A binder for this archaeal glycosyl transferase faced a mixed chemical problem: the site offered strand backbone in need of hydrogen-bond partners, along with hydrophobic side chains interspersed with charged ones. All structures, and the effects of every sequence change, were computed rather than measured.

Target sequence: MKTLIIIPAYNEELTIGSVVALAKKYGDVLVVDDGSKDRTSEIAQKAGAIVIRHEVNKGKGAALKTGFGYALANGYDVIVTIDADGQHNPDEIPLLLKPILEGEADLVIGSRYLNIPLIIAEGA

Starting minibinder: QLSLDQALFAAARPYLSDVFKAAGIDVSLDELEEFDSDDEDYRTWSGKADIDGKRRRFIDIAFKDDEGDFEEDSEFVPDILVLKLPQ

This is the structural model for those sequences.
Amino acid sequence: MKTLIIIPAYNEELTIGSVVALAKKYGDVLVVDDGSKDRTSEIAQKAGAIVIRHEVNKGKGAALKTGFGYALANGYDVIVTIDADGQHNPDEIPLLLKPILEGEADLVIGSRYLNIPLIIAEGA
Amino acid sequence: QLSLDQALFAAARPYLSDVFKAAGIDVSLDELEEFDSDDEDYRTWSGKADIDGKRRRFIDIAFKDDEGDFEEDSEFVPDILVLKLPQ
């Protein structure tokens, strides 16, 4: 099963390299660089991603549309989208792929669950 | 106060709409029910979505961001999408 991992990115030079490196374990990686002004595209490419650059920032939705189009045009069976900011662990991808591979689902979302104590926010 | 099922659904529905809207793909999501999970570190919800006029099985897997327990007053943040493409 041919998997494309799509990473929409805008000015993420600090995190994109590690996100790409981790994600490559689980499929081909496409970074859609949505008009970054920093070294996002350079670092993504050196980490082993396919890179498509927008000339200007068009927003995450436009970057995802570019990635979806690439997946369809290149015969991928599954897409995975993850953000470039390092908030979600790419090593969670295999767990999210499993229902697809086992025929239990056609669409899967991975979500973070946040439980932030208010007392810490006041005193920290 | 929203139950965990309602809180997850309330986060998942607009996320799917936002992701697919830019691609011109209509998506709607049925209410979700928690699917049993043996793992303490994540919980699983399942349901159905209509994607571009075709009915699809949907799963949301939620991972704890810290060592806290799942509670009604917390937030779900959808971040990763996995989609099986048609042949």
């Amino acid at each position: 099963m041919k998997t494309l991992i799509i990473i929409p990115a805008y000015n993420e030079e600090l995190t994109i390299g590690s996100v790409v490196a981790l994600a490559k374990k689980y499929g081909d990686v496409l970074v859609v660089d949505d008009g970054s002004k920093d070294r996002t595209s350079e670092i993504a490419q050196k980490a082993g991603a396919i890179v498509i650059r927008h000339e200007v920032n068009k927003g995450k939705g436009a970057a995802l549309k570019t990635g979806f189009g690439y997946a369809l045009a290149n015969g991928y069976d599954v897409i995975v989208t993850i953000d470039a900011d390092g908030q979600h662990n790419p090593d969670e991808i295999p767990l999210l792929l499993k229902p697809i591979l086992e025929g239990e689902a056609d669409l899967v979302i991975g979500s973070r669950y946040l439980n932030i104590p208010l007392i810490i926010a006041e005193g920290a | 106060q929203l139950s965990l099922d309602q809180a997850l659904f309330a986060a998942a529905r607009p996320y799917l709409s936002d992701v697919f809207k830019a691609a011109g793909i209509d998506v709607s999501l049925d209410e979700l029910e928690e699917f049993d999970s043996d793992d303490e570190d994540y919980r699983t919800w399942s349901g159905k979505a209509d994607i571009d006029g075709k009915r699809r099985r949907f799963i949301d897997i939620a991972f704890k961001d810290d060592e806290g327990d799942f509670e009604e007053d917390s937030e779900f943040v959808p971040d990763i999408l996995v989609l099986k493409l048609p042949q």

The binder's fourth and fifth strands paired with the target's backbone, while its first helix lay against the target's Gly61 and Phe68. Each design was made from the running best and compared with it, and every substitution was in the binder.

With Phe58 to Leu and Asp79 to Thr, engagement with the target was predicted to be enhanced. Leu58, in the fourth strand, kept the contact with target Leu107. In the fifth, Asp79 had bonded to the target's His88 and Arg112 but sat near its like-charged Asp83. Threonine gave up those bonds and hydrogen-bonded to the backbone of target Gly110. Relief of repulsion may have helped, though neither substitution was isolated. Both were carried forward in the new running best.

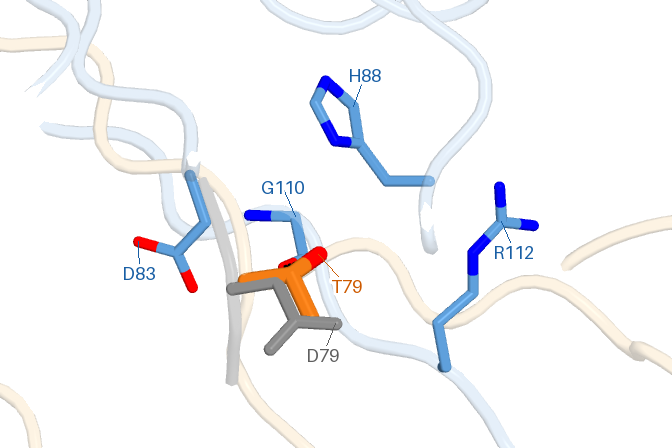
Asp79 to Thr beside target Asp83, His88, Gly110 and Arg112, with the old side chain gray, the new one orange and target residues blue. Only one of the repeated predictions is pictured each time, with dashes for its possible hydrogen bonds; a bond that most other predictions lack is treated as absent in the text.

Ile61 to Met with Glu75 to Ile pushed predicted binding neither way. In the fourth strand, Met61 traded target Leu95 and Val108 for Pro99 while keeping Leu96. In the fifth, Ile75 added side-chain contact with target Leu114. Backbone pairing survived at both positions, and the running best stood.

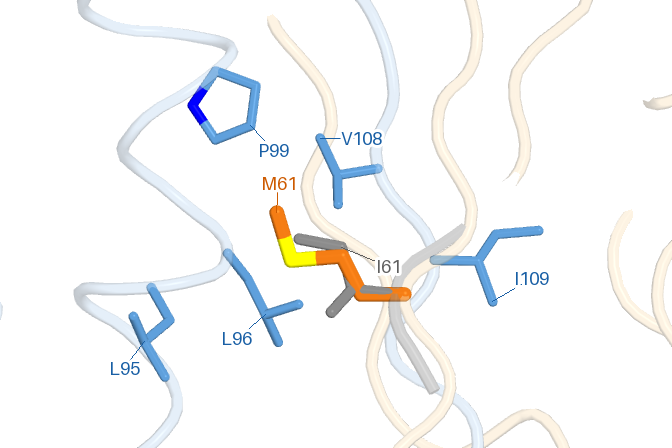
Ile61 to Met among target Leu95, Leu96, Pro99, Val108 and Ile109.

Next came Phe76 to Leu and Ile80 to Glu, both in the fifth strand, and modelled affinity worsened sharply. Leu76 still reached target Tyr113. Ile80 had nestled against the target's Ile82, His88 and Leu96; glutamate kept only Leu96 of these and approached target Glu92. A carboxylate in a hydrophobic site, near another acid, was the likelier cause. The pair was dropped.

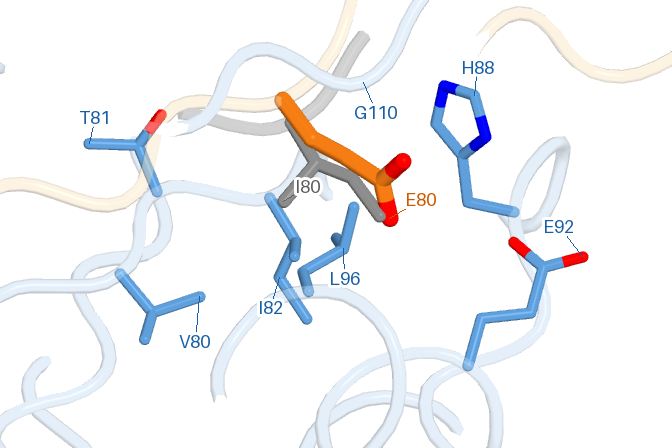
Ile80 to Glu near target Ile82, His88, Glu92 and Leu96.

When the fifth strand took on Thr79 to Ser and Val82 to Met, the result was a predicted loss of binding. Serine's hydroxyl bonded to target His88 instead of the Gly110 backbone. The longer Met82 left target Ile100 for Ile93 and Leu97. Either change could have been responsible, and neither was kept.

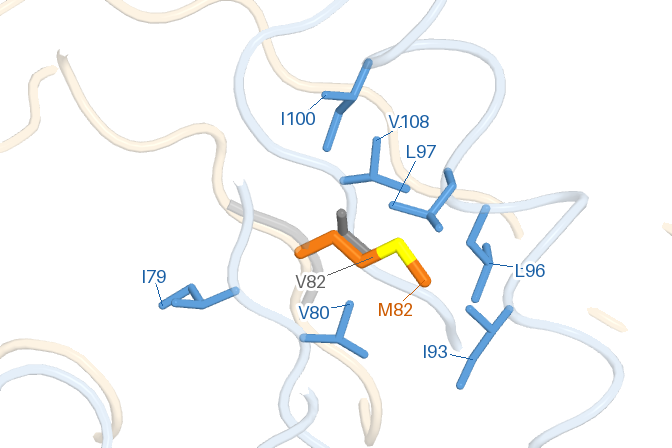
Val82 to Met among target Val80, Ile93, Leu96, Leu97 and Ile100.

For predicted binding, Phe20 to Glu, Phe76 to His and Leu85 to Met were together highly detrimental. Phe20, in the first helix, had rested on target Phe68, whereas glutamate found no lasting partner. His76 gained a hydrogen bond to target Ser111, and Met85, in the terminal loop, retained leucine's contacts. Lost aromatic packing seemed the likeliest cause, and the design was set aside.

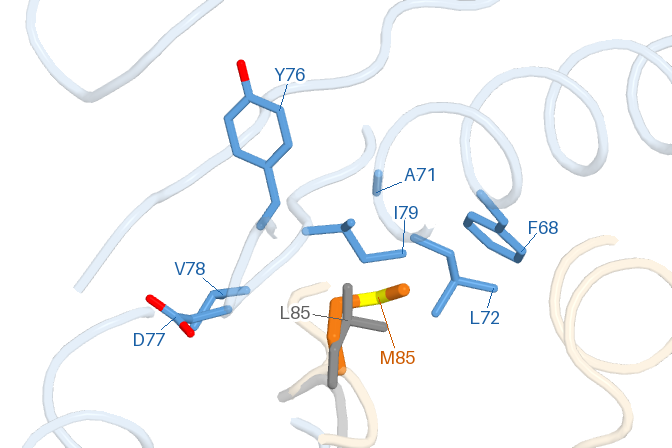
Leu85 to Met against target Ala71, Leu72, Tyr76, Val78 and Ile79.

The computed change in binding for Val77 to Ile with Val82 to Leu was essentially none. Ile77 still touched target Leu114, and Leu82 exchanged target Ile100 for Leu97 and Val108. These fifth-strand positions apparently had room for slightly larger hydrophobes, but the running best stayed.

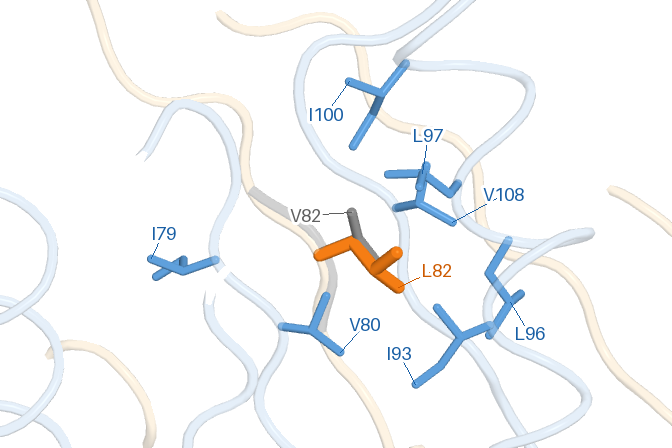
Val82 to Leu among target Val80, Leu96, Leu97, Ile100 and Val108.

With Glu75 to Trp and Leu85 to Lys, engagement was predicted to be severely impaired. Trp75 kept its backbone pairing and reached target Pro117. Lys85 held on to target Asp77 but lost Ala71, Leu72, Tyr76 and Ile79, suggesting that a charged chain suited this hydrophobic patch poorly. Both were discarded.

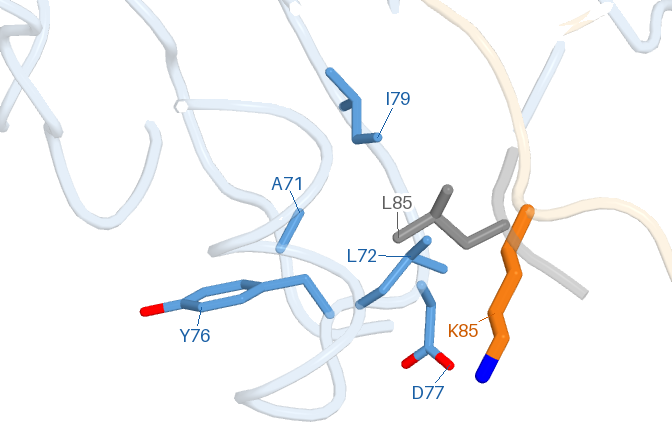
Leu85 to Lys beside target Ala71, Leu72, Tyr76, Asp77 and Ile79.

Arg56 to Asn with Lys84 to Val pushed predicted binding far downward. Arg56, in the fourth strand, had lain against target Asp106 and bonded to its backbone; the shorter, neutral asparagine made no stable contact. Val84, in the fifth, kept lysine's contacts with target Ile100 and Asp106, but the binder's pose shifted. Removing positive charge near an aspartate may have mattered. Neither was retained.

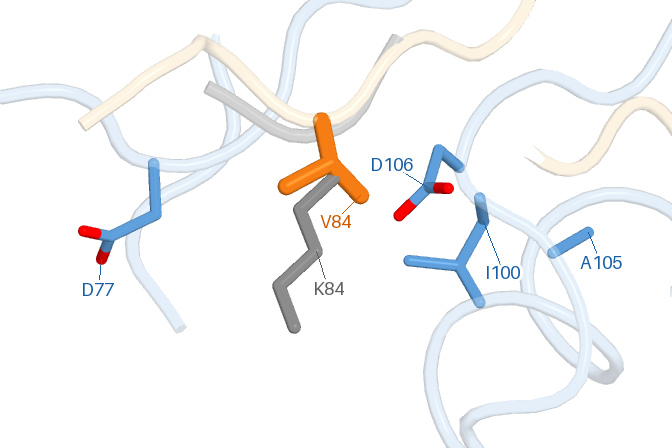
Lys84 to Val near target Asp77, Ile100, Ala105 and Asp106.

The loop substitutions Asp65 to Glu, Asp66 to Trp and Leu85 to Tyr followed, and modelled affinity worsened greatly. Glu65 gained a salt bridge to target Arg112, and Trp66 newly reached target Leu114 and Asn115. Tyr85 bonded to the backbone of target Phe68 but lost Ala71 and Tyr76, perhaps fitting less well than leucine. The contacts did not clearly explain so large a drop, and the design was abandoned.

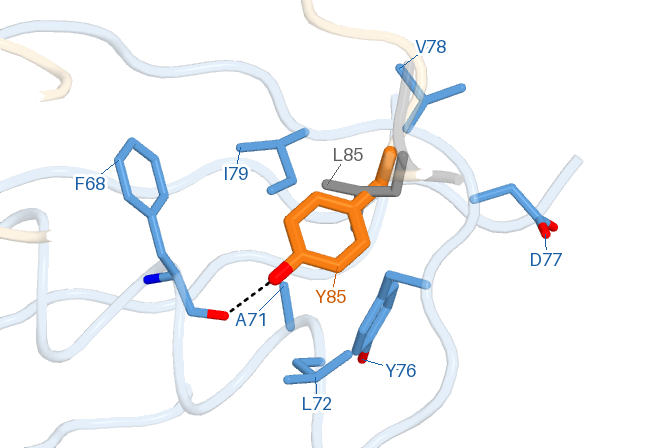
Leu85 to Tyr among target Phe68, Ala71, Leu72, Tyr76 and Ile79.

When the binder took on Leu58 to Val and Leu81 to Ile, predicted binding hardly changed. Both strand residues still met target Leu107, which apparently accepted different aliphatic shapes. The running best was unchanged.

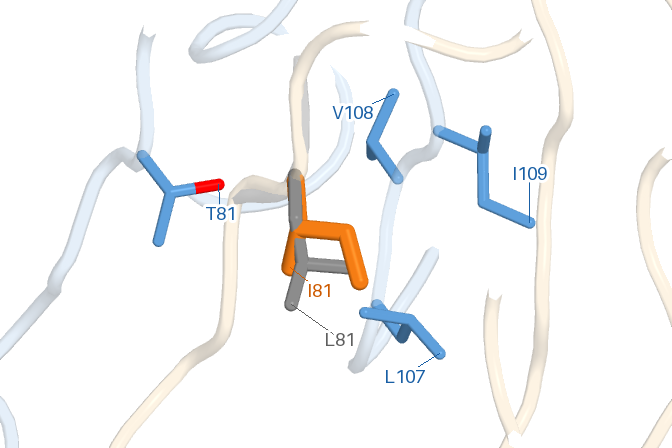
Leu81 to Ile beside target Thr81, Leu107, Val108 and Ile109.

For modelled binding, Ala22 to Met with Ala62 to Asn was strongly detrimental. Met22 still faced target Gly61, and Asn62, in the fourth strand, turned a glancing contact with target Ser111 into a hydrogen bond. However, the first helix lost contacts with target Leu64 and Ile109, so added bulk may have displaced it. The pair was dropped.

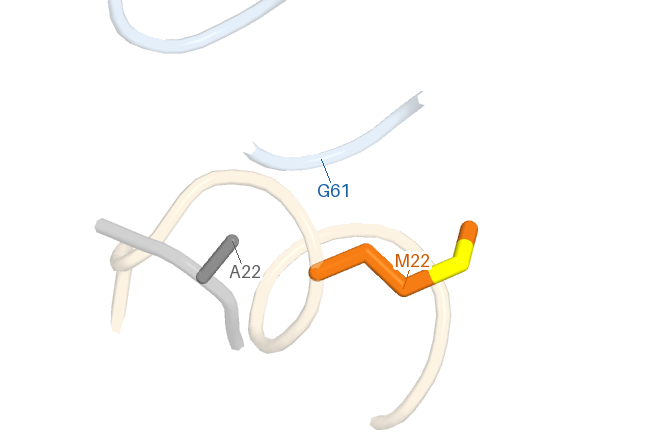
Ala22 to Met at target Gly61, with the old binder laid onto the new pose.

The computed change in binding for Gly68 to Leu, Asp69 to Glu and Ser74 to Gly, all in one loop, was an increase. Where glycine had lacked a partner, Leu68 met the target's Tyr113, Leu114 and Asn115. Glu69 merely grazed target Tyr113, losing a backbone bond, while Gly74 bonded to that tyrosine through its backbone. The added hydrophobic cover plausibly helped, though it was not isolated. All three entered the running best.

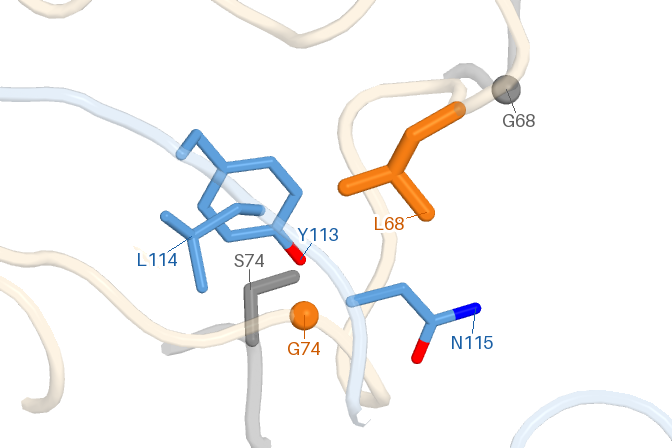
Ser74 to Gly and Gly68 to Leu beside target Tyr113, Leu114 and Asn115.

With Asp65 to Glu, Glu75 to Val and Val77 to Glu, engagement was expected to be greatly impaired. In the running best, Asp65 formed a salt bridge with target Arg112 and paired with the Tyr113 backbone; Glu65 lost both. Val75's pairing slipped from target Leu114 to Asn115, and Glu77 lost the side-chain contact with Leu114. This stretch seemed to have loosened, and nothing was kept.

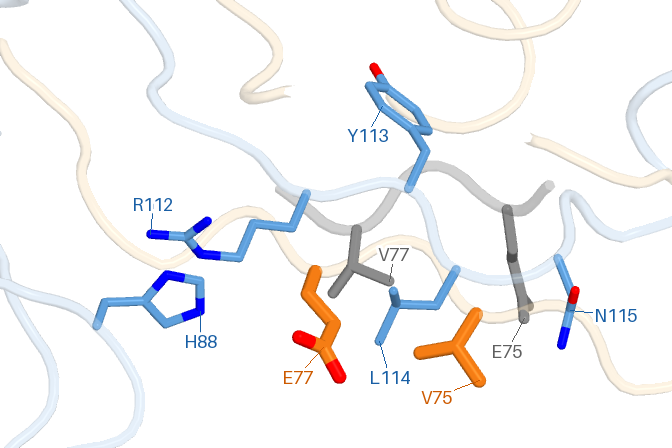
Val77 to Glu and Glu75 to Val along target Arg112, Tyr113, Leu114 and Asn115.

Ala23 to Val with Arg56 to Asn pushed predicted binding steeply downward. Ala23, in the first helix, had touched target Lys65, and Arg56 had touched target Asp106. The variant could not be placed reliably, so its contacts offered no explanation, although Asn56 had now accompanied two large drops. It was discarded.

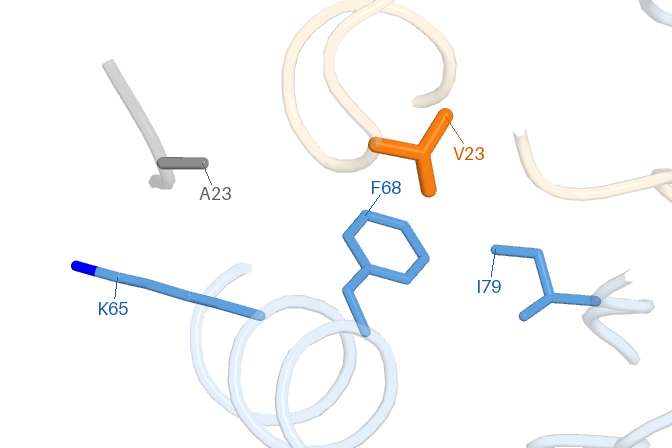
Ala23 to Val near target Lys65, Phe68 and Ile79, with the variant laid onto the earlier design's pose.

Asp65 to Glu and Val77 to Glu were then tried as a pair, and modelled affinity again worsened sharply. Glu65 kept the salt bridge but lost its pairing with target Tyr113, and Glu77 again lost target Leu114. The earlier drop therefore had not required Val75. Charge probably substituted poorly for valine's packing, though Glu65 remained suspect too. The running best stood.

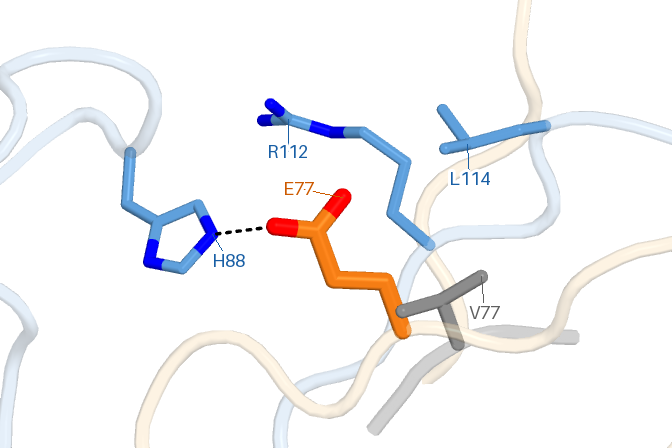
Val77 to Glu beside target His88, Arg112 and Leu114.

When the binder took on Ala62 to Tyr and Glu75 to Pro, the result was a large predicted loss of binding. Tyr62 leaned on target Ser111, which alanine had only brushed. Proline, lacking an amide hydrogen, lost the backbone pairing with target Leu114. That break or crowding at position 62 could have been responsible, and neither substitution was kept.

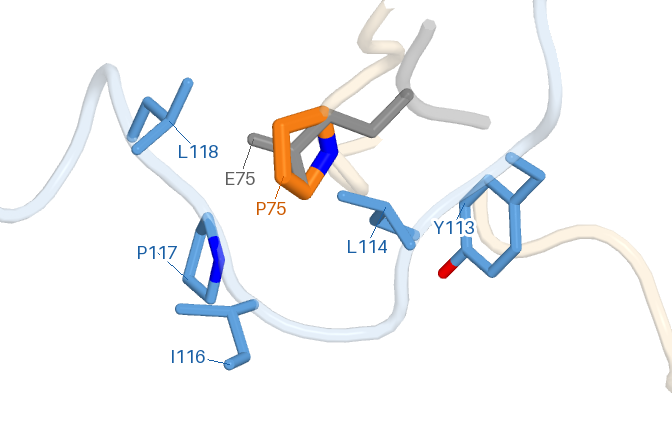
Glu75 to Pro near target Tyr113, Leu114, Ile116 and Pro117.

For predicted binding, Ala23 to Val with Asp52 to Asn was neutral. Val23 kept target Lys65 and gained Phe68, which the binder's Phe20 released, while loop position 52 stayed off the interface. Tolerance of Val23 here pointed to Asn56 as the cause of their earlier joint drop. The running best remained.

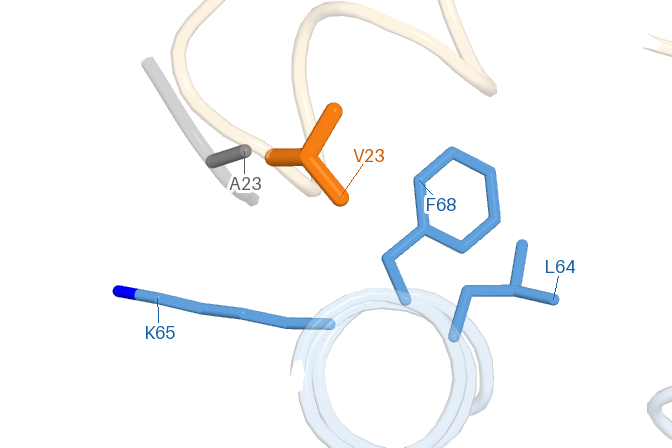
Ala23 to Val beside target Leu64, Lys65 and Phe68.

The computed change in binding for Asp65 to Val with Val82 to Ile was a large decrease. Val65 kept its backbone pairing but could not form the salt bridge to target Arg112, and the neighbouring Leu68 lost target Tyr113 and Leu114. Ile82 swapped target Ile100 for Leu97, as the tolerated Leu82 had, making position 65 the likelier cause. Both were dropped.

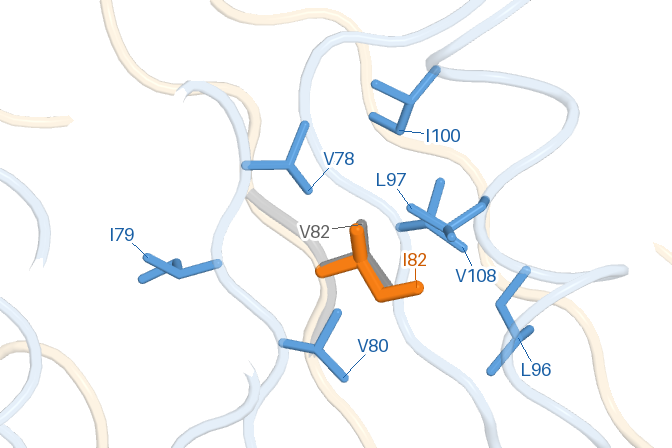
Val82 to Ile among target Val80, Leu96, Leu97, Ile100 and Val108.

The overall best carried Phe58 to Leu, Asp79 to Thr, Gly68 to Leu, Asp69 to Glu and Ser74 to Gly. It was predicted to bind far better than the start, with a confidently modelled interface.

Final sequence: QLSLDQALFAAARPYLSDVFKAAGIDVSLDELEEFDSDDEDYRTWSGKADIDGKRRRLIDIAFKDDELEFEEDGEFVPTILVLKLPQ

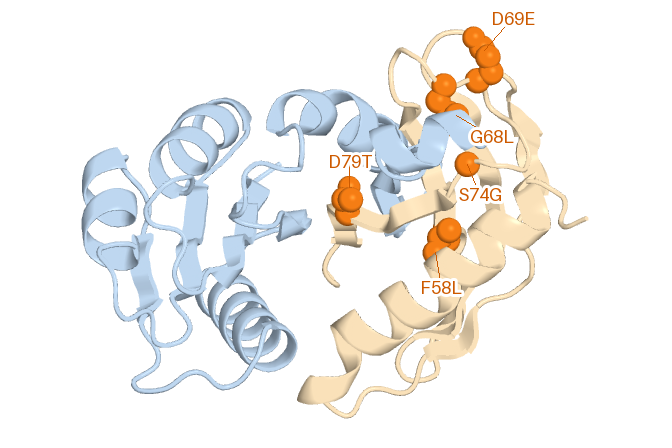
The whole final complex, with the target pale blue, the binder pale orange and side chains that differ from the start as orange spheres.

The predictions favored a binder whose fourth and fifth strands paired continuously along the target from Asp106 to Leu114, with further pairing at its Asp77, Ile79 and Thr81. Hydrophobic side chains carried much of the interface: binder positions 61, 80 and 82 around target Leu96, 58 and 81 on Leu107, 68 and 77 on Leu114, Phe20 on Phe68, and Leu85 in the patch around Leu72. Among polar binder residues, the predictions favored Thr79 near target Gly110, Arg56 beside Asp106 and Asp65 beside Arg112.

Modest aliphatic exchanges were tolerated but brought no predicted gain. The things to avoid, inferred mostly from combined substitutions, were charge at binder positions 20, 77, 80 and 85, proline at 75, bulk at 22 or 62, and replacement of Arg56, Asp65 or Leu85.